Side-chain replacements in a minibinder against Corynebacterium adenylate kinase

The binder covers a surface near the C-terminus of adenylate kinase from Corynebacterium, made up of an exposed β-strand, the helices on either side of it and the adjoining loops. The binder itself is an 85-residue miniprotein. Every complex described here is a computed model, so the outcomes drawn from it are predictions rather than measurements.

Target sequence: MASMDKLVVIGSPGSGKRTFSASLSQITHLPVTNLDKLYWSHQGKYVGDEIFYPRVEQVMESGKWIISGTYLNVLDMLLDASDGAFFLDYSLETCLESVRNYKASRPDTNWSAAPEGNENEAAYINKFHMEVRPKVMEALRNRPHLLVNRFTHQTGATTYLKAMGWSGK

Starting binder sequence: MTIKERADKIKAIVKKLQKKIKKEGRPATIYSELIRNPEGNYFIIVYAHSPGDWGLVEPIDLNDPDFSLEMLEKLEKDMDEVITQ

Modelled complex:
Amino acid sequence: MASMDKLVVIGSPGSGKRTFSASLSQITHLPVTNLDKLYWSHQGKYVGDEIFYPRVEQVMESGKWIISGTYLNVLDMLLDASDGAFFLDYSLETCLESVRNYKASRPDTNWSAAPEGNENEAAYINKFHMEVRPKVMEALRNRPHLLVNRFTHQTGATTYLKAMGWSGK
Amino acid sequence: MTIKERADKIKAIVKKLQKKIKKEGRPATIYSELIRNPEGNYFIIVYAHSPGDWGLVEPIDLNDPDFSLEMLEKLEKDMDEVITQ
């Protein structure tokens, strides 16, 4: 309880970071920040370091947070400040299926797992698995004393939340 | 199987892998934690870590109607892979 004030949630687009973070917030009572909301402009362009870094630092000032997202330029800073990390480490196919299922449940949506103006969703998710995931693994390996909860399938993450008291809503 | 029998089988897997770690002199750790959540349901969370791998967390719902020997075999295989890194 006392050592769980600053948490990072890491994973591919389509891994369910948003849903996991919301459920984790219900258990821990920590506020959630989605880095996607700080990183991209409304036109789908990176806001730049001079805007992104201060936004992230401001969220971190409270000392009580769940920060959801996987952007390499702030990853080290977040991990170094955190009390623990959750890594939703699902296969490419699982992440693609999750996006398809989400969109099927909302047929009127123009929602996309990729930022507006980027390549299609599948290419964006694939790029994460090919280029970003290896760097995430390296960052975690460089911190062998960081408490990391890695899940390789969605049921594991859900079961963990239930074990910790999440009601399933 | 009863919840106790299910928990005992998982603990036996963990104990078996702990013995393998010690016998082979591996710098790995595996352990489990029994949890009763606020709703009164029972879980075991299995943790495995090795210096070359930051770990794997496998939570198991002991009340799961689909609990099976296949699940136990997969658990042992996955945890063995982590501790032998």

In the starting design, the binder's third strand pairs with the target's strand through backbone hydrogen bonding between binder Val57 and target Arg150. Binder residues Phe43, Ile45 and Pro59 lie against the target helix that carries Thr159, Tyr160 and Ala163, while Trp54 reaches from a binder loop to the target's Leu140 and Val148. Each mutant is compared with the baseline, the best design up to that point.

The first mutant combines F43M with D61Y and ranks far lower than the starting design. The binder's Phe43 normally rests on target Thr159, Lys162 and Ala163, whereas Asp61 only grazes Thr159. The mutant cannot be placed reliably on the target. Losing the aromatic ring is the likelier cause, although the pair does not separate the two effects.

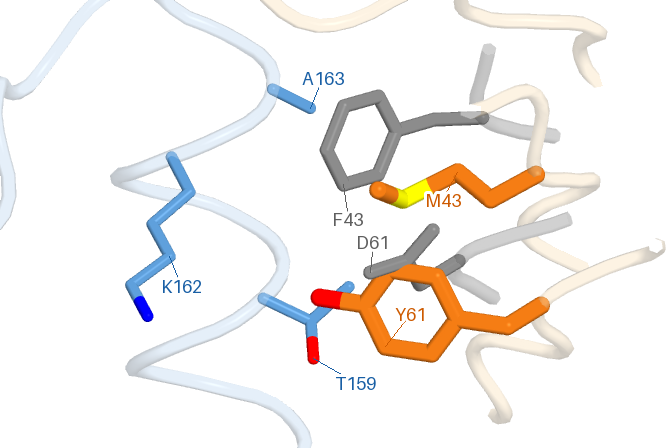
F43M and D61Y near target Thr159, Lys162 and Ala163, with old side chains in gray, new ones in orange and target residues in blue. Only one of the repeated predictions is pictured each time, with dashes for its possible hydrogen bonds; the text follows the consensus of the predictions, so the two can differ.

With I45R and E58G, predicted binding is greatly reduced. In the baseline, Ile45 meets the target's Tyr160 and Glu58 hydrogen-bonds to its His153, but the mutant yields no dependable complex. Arginine brings charge to a nonpolar contact and glycine tends to loosen a strand, so either could be responsible.

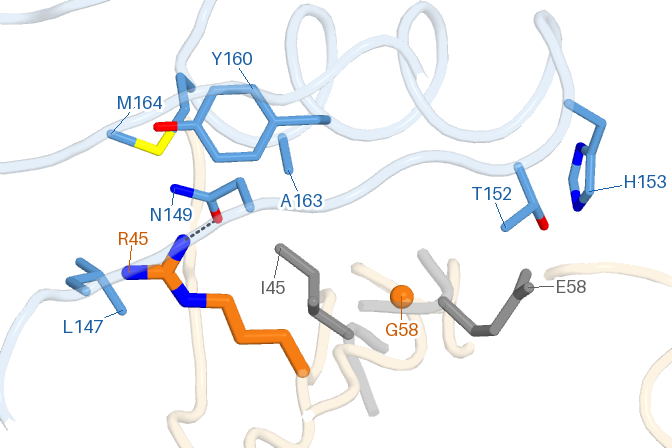
I45R and E58G, with target residues including His153, Tyr160 and Met164.

The pair D53E and V57T is computed to be favorable, and this mutant becomes the baseline. Threonine is branched like valine and keeps both the backbone pairing with target Arg150 and the contacts with Asn149 and Phe151, while its hydroxyl adds a hydrogen bond to Asn149. Binder residue 53, in the loop, merely trades a faint contact with target Arg150 for one with Arg141, which suggests that Thr57 supplies the gain.

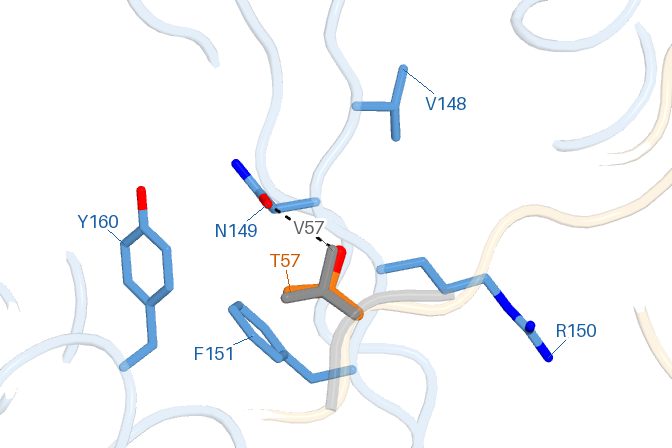
V57T beside target Asn149, Arg150 and Phe151.

A mutant carrying L56T and P59A, both in the third strand, ranks lower. Leu56 lies against target Thr152, whereas Thr56 hydrogen-bonds to Arg150 instead. Pro59 fits among the target's Phe151, Gly156, Thr159 and Tyr160, and alanine reaches only Thr159 and Tyr160. Either loss of nonpolar contact could account for the decline.

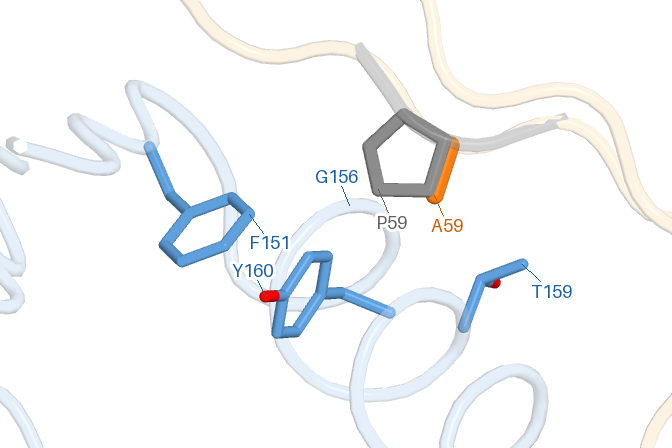
P59A among target Phe151, Gly156, Thr159 and Tyr160.

Introducing H49K with T57V reduces predicted binding. His49, in the binder's second strand, has no lasting partner, and lysine there gains a hydrogen bond to the backbone of target Pro144. Valine, however, gives up the bond to target Asn149 while keeping the other contacts at position 57, which again points to the value of the threonine hydroxyl.

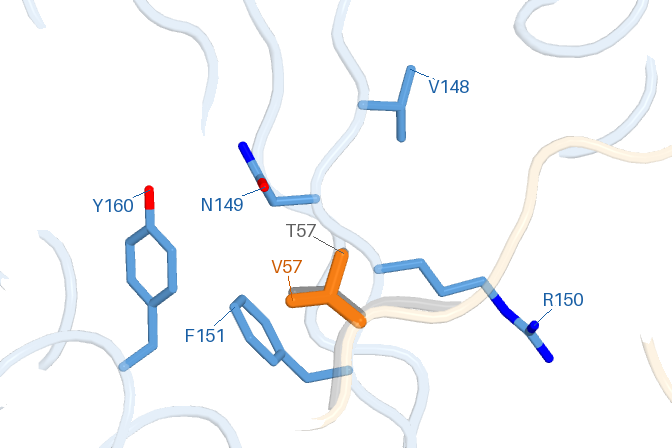
T57V beside target Asn149, Arg150 and Phe151.

The replacements W54E and P59F are together computed to be strongly unfavorable. In the current baseline, Trp54 lies on target Met137 and Arg150, and Pro59 sits between the target's strand and helix. No trustworthy arrangement emerges for the mutant. Phenylalanine may be too large for the proline's site, and glutamate may be a poor partner for the methionine.

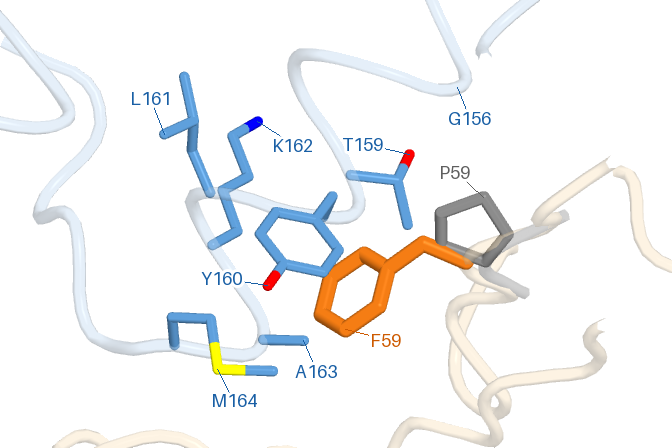
P59F, with the mutant superimposed on the earlier design's pose, near target Gly156, Thr159 and Tyr160.

On its own, W54P improves predicted binding and is carried forward. Where tryptophan touches target Met137 and Arg150, proline settles against Met137, Leu140 and Arg141, and its backbone hydrogen-bonds to Arg150. The neighboring binder residue, Glu53, also gains a salt bridge to Arg150. The compact, rigid ring probably shapes the loop to fit this helix more closely.

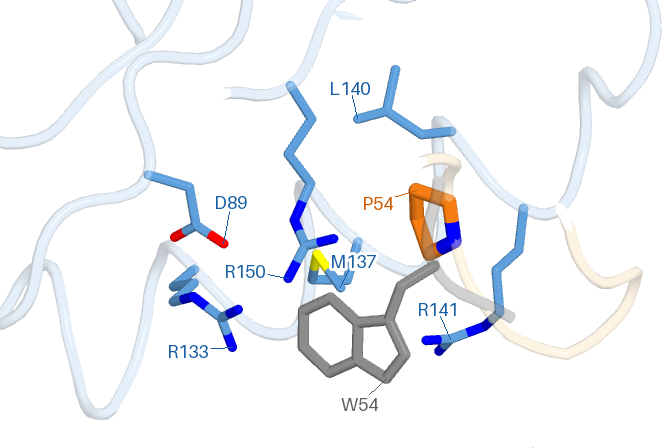
W54P with target Met137, Leu140, Arg141 and Arg150.

Combining P54M and P59I gives a mutant that ranks far lower. Met54 keeps target Met137 and Leu140 and reaches Phe87, but loses Arg141 and the backbone bond to Arg150. Ile59 no longer touches target Phe151 or Gly156. Nearby, the binder's Glu53 and Glu58 lose their partners, Arg150 and His153, as though the whole segment sits less well without its prolines.

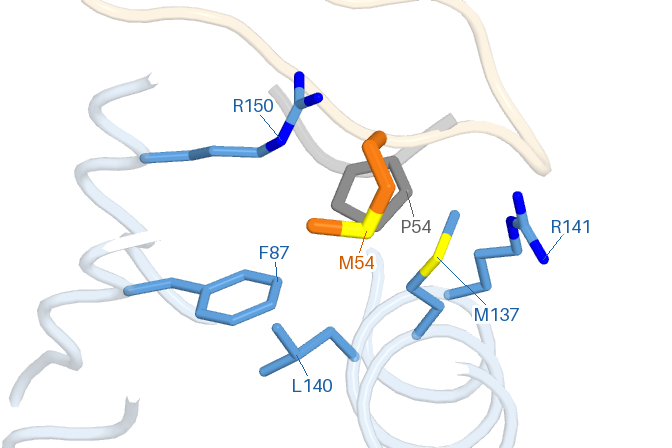
P54M with target Phe87, Met137, Leu140, Arg141 and Arg150.

After E53R and I60R, predicted binding is essentially unchanged, and the baseline stays. Arg53 forfeits the salt bridge to target Arg150 and only brushes Arg141, while binder position 60 remains at the margin of the interface, near target Thr159. The salt bridge therefore seems to contribute little.

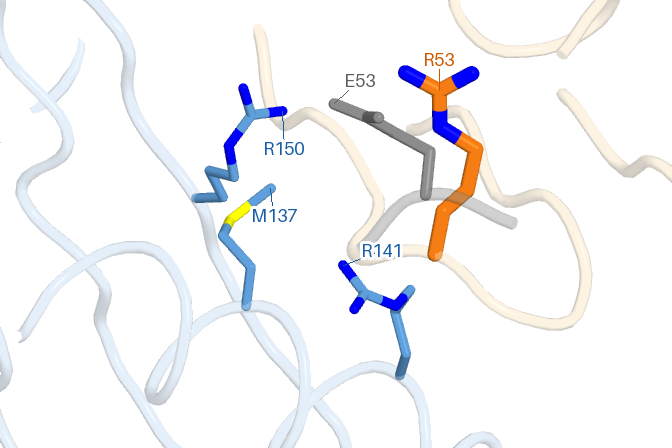
E53R near target Met137, Arg141 and Arg150.

The mutant with P59A and P65K ranks about level with the baseline and is not retained. Alanine again loses target Phe151 and Gly156, although binder Thr57 now reaches Tyr160. Loop position 65 has no persistent contact with either side chain. Alanine thus appears tolerable at position 59, which casts suspicion on L56T in the earlier pairing.

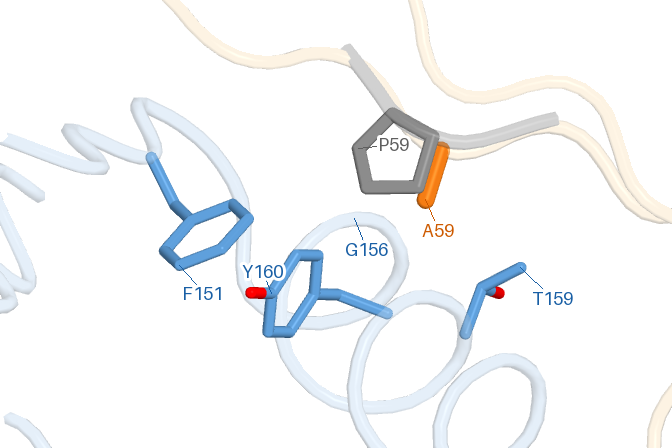
P59A with target Phe151, Gly156, Thr159 and Tyr160.

Together, P38H and E58N are computed to be about neutral, and neither is kept. Histidine touches target Gly165 just as the loop proline does. Asn58, shorter than glutamate, loses the hydrogen bond and all steady contact with target His153, so that interaction appears dispensable.

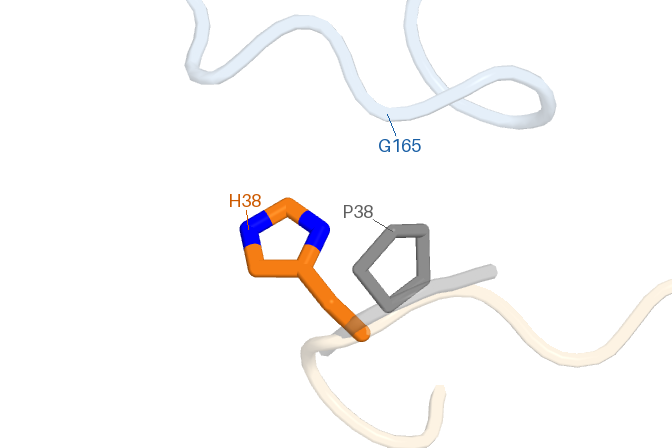
P38H next to target Gly165.

Predicted binding is reduced by Y47D with P54A. Ala54 still meets target Met137 and Leu140 but loses Arg141 and the backbone bond to Arg150, and the binder's Glu53 salt bridge also disappears. In the second strand, Tyr47 only skims target Asn149 and Tyr160, and aspartate skims Asn149 alone. A more flexible loop could explain the result, but so could aspartate's poor fit to a β-strand.

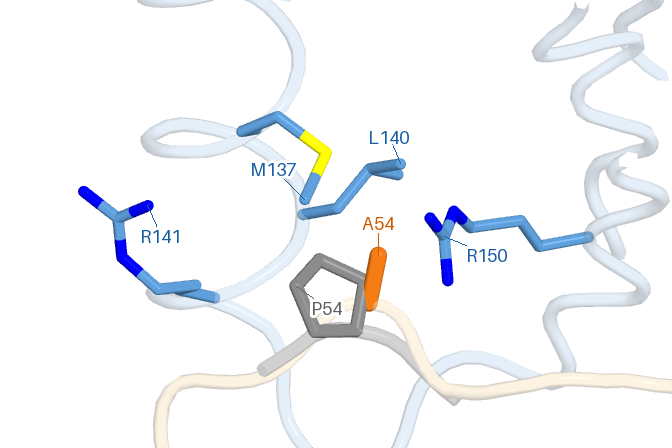
P54A with target Met137, Leu140, Arg141 and Arg150.

The mutant bearing P59L and I60K ranks far below the baseline. Leu59 retains target Thr159 and Tyr160 but not Phe151 or Gly156. In addition, binder Ile45 parts from Tyr160, and Glu58 from His153. Because position 60 hardly meets the target before or after, the likelier explanation is that leucine's bulk pushes the binder's sheet away from the helix.

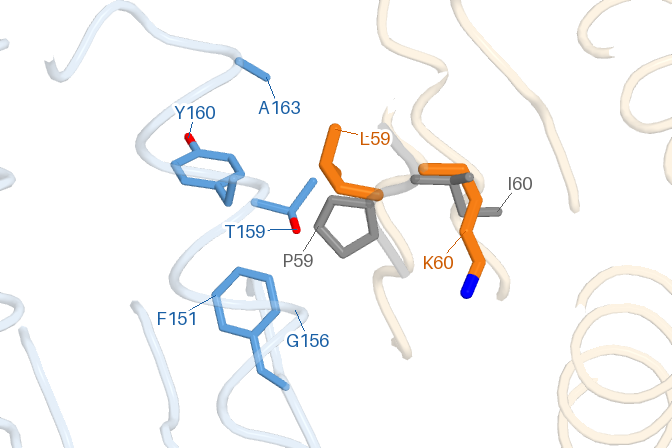
P59L and I60K near target Phe151, Gly156, Thr159 and Tyr160.

Pairing T57I with P59V is computed to be highly unfavorable. Ile57 keeps the backbone pairing and adds side-chain contact with target Arg150 and Tyr160, but cannot hydrogen-bond to Asn149. Val59 loses target Phe151 and Gly156. Alanine sheds the same contacts with little apparent cost, so the penalty may come from valine's branched shape, the missing hydroxyl at position 57, or both.

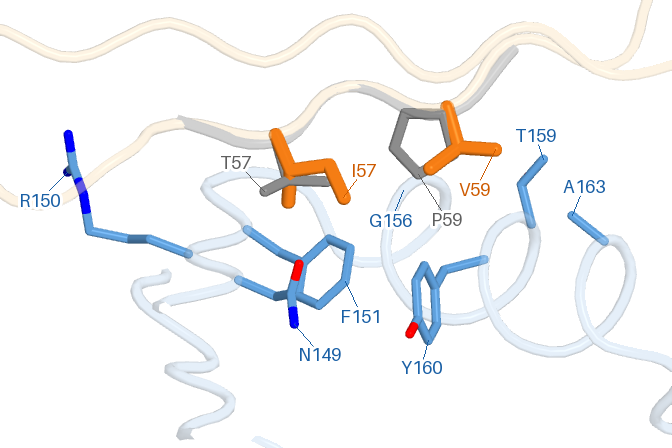
T57I and P59V with target Asn149, Arg150, Phe151, Thr159 and Tyr160.

With H49R and E53N, the design ranks higher, and both replacements enter the baseline. Unlike histidine, Arg49 extends to the end of a target helix and the loop beyond it, hydrogen-bonding to the backbone of Leu140, Arg143 and Leu146 and lying against Pro144. Its guanidinium group is well suited to such exposed carbonyl oxygens. Asn53 exchanges the salt bridge with target Arg150 for a hydrogen bond. The arginine probably matters more, though it is not tested alone.

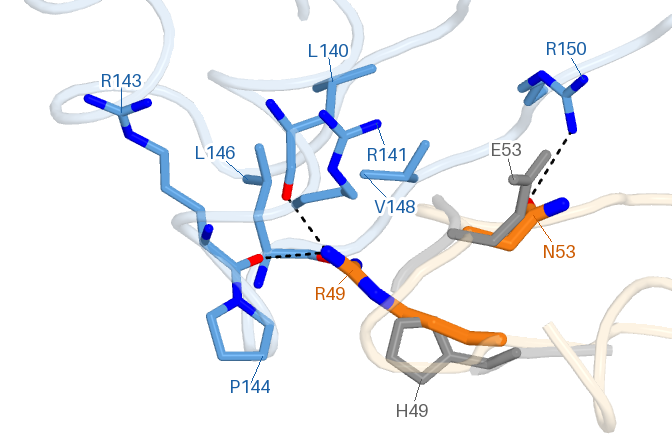
H49R and E53N with target Leu140, Arg143, Pro144, Leu146 and Arg150.

The single replacement G52K leaves predicted binding about the same and is not adopted. Glycine and lysine alike make only glancing contact with target Arg141, so this loop position seems to accept a long side chain without gaining from it.

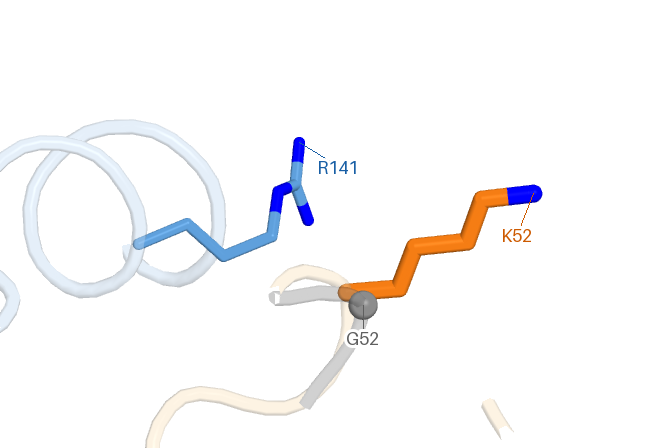
G52K near target Arg141.

When N37Q accompanies F43D, predicted binding falls sharply. Gln37, in the first strand, preserves the hydrogen bond to the backbone of target Lys162 but loses Ala163. Asp43 touches Ala163 alone, giving up Thr159 and Lys162, and binder Pro38 leaves target Gly165. New contacts elsewhere, such as binder Ile35 with Ala163, do not compensate. As with the first mutant, the result suggests that this helix face favors a broad aromatic ring.

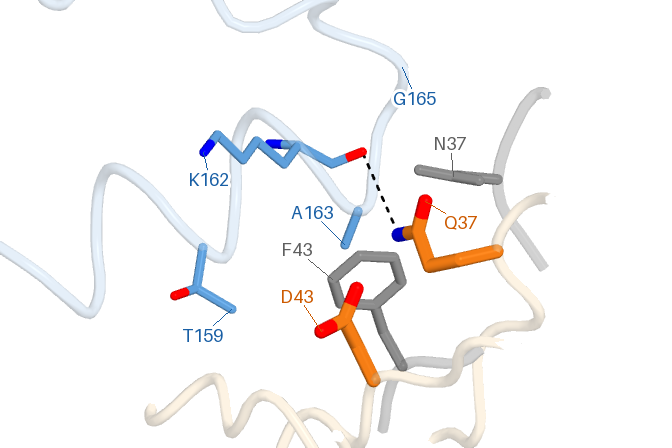
F43D and N37Q with target Thr159, Lys162, Ala163 and Gly165.

The combination of P54F and T57V ranks lower. Phe54 touches target Leu140 and Val148 but abandons Met137 and Arg141, and Val57 lacks the bond to Asn149. Although binder Gly55 gains backbone pairing with target Arg150, Arg49 loses its hold on Leu140, Arg143 and Pro144, perhaps because the phenyl ring intrudes on its site.

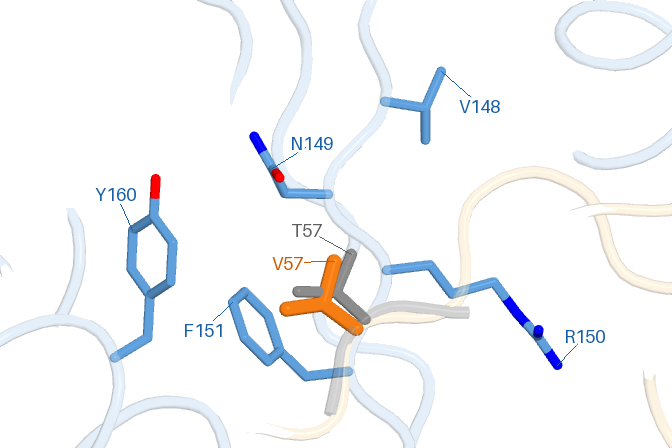
T57V with target Val148, Asn149, Arg150 and Phe151.

The best design overall is the baseline established by H49R and E53N, which differs from the start by H49R, D53N, W54P and V57T. It ranks far higher than the starting design, and its interface is predicted with confidence.

Final binder sequence: MTIKERADKIKAIVKKLQKKIKKEGRPATIYSELIRNPEGNYFIIVYARSPGNPGLTEPIDLNDPDFSLEMLEKLEKDMDEVITQ

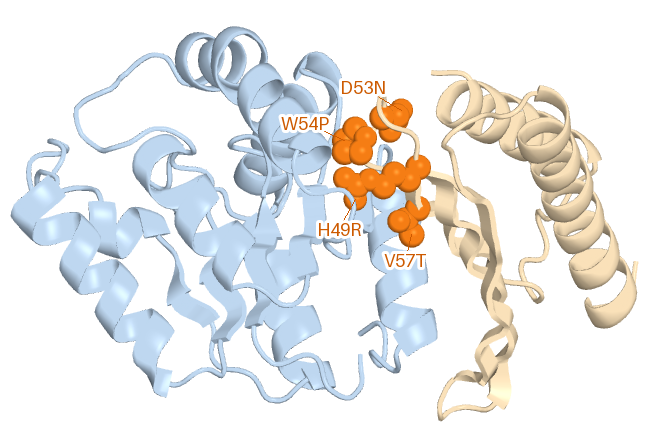
The whole final complex, with the target in pale blue, the binder in pale orange and the side chains that differ from the start as orange spheres.

The predictions favor a binder that pairs its edge strand with the target backbone at Arg150 and places threonine at position 57 to hydrogen-bond with target Asn149, probably with leucine at 56 against Thr152. On one side of this strand, they favor a compact proline at binder position 54 against target Met137, Leu140 and Arg141, and an arginine at 49 to engage the backbone around Pro144. On the other side, they favor nonpolar cover for the target helix from Gly156 to Ala163, provided by an aromatic ring at binder position 43, isoleucine at 45 and proline at 59, where alanine also seems acceptable.

The changes to avoid, judging from paired replacements, are larger or branched side chains at 59, charged ones at 43 or 45, and loss of the hydroxyl at 57 or the proline at 54. Binder positions 38, 52, 53, 58, 60 and 65 appear more permissive, and predicted binding seems to depend little on the salt bridge to target Arg150 or the hydrogen bond to target His153.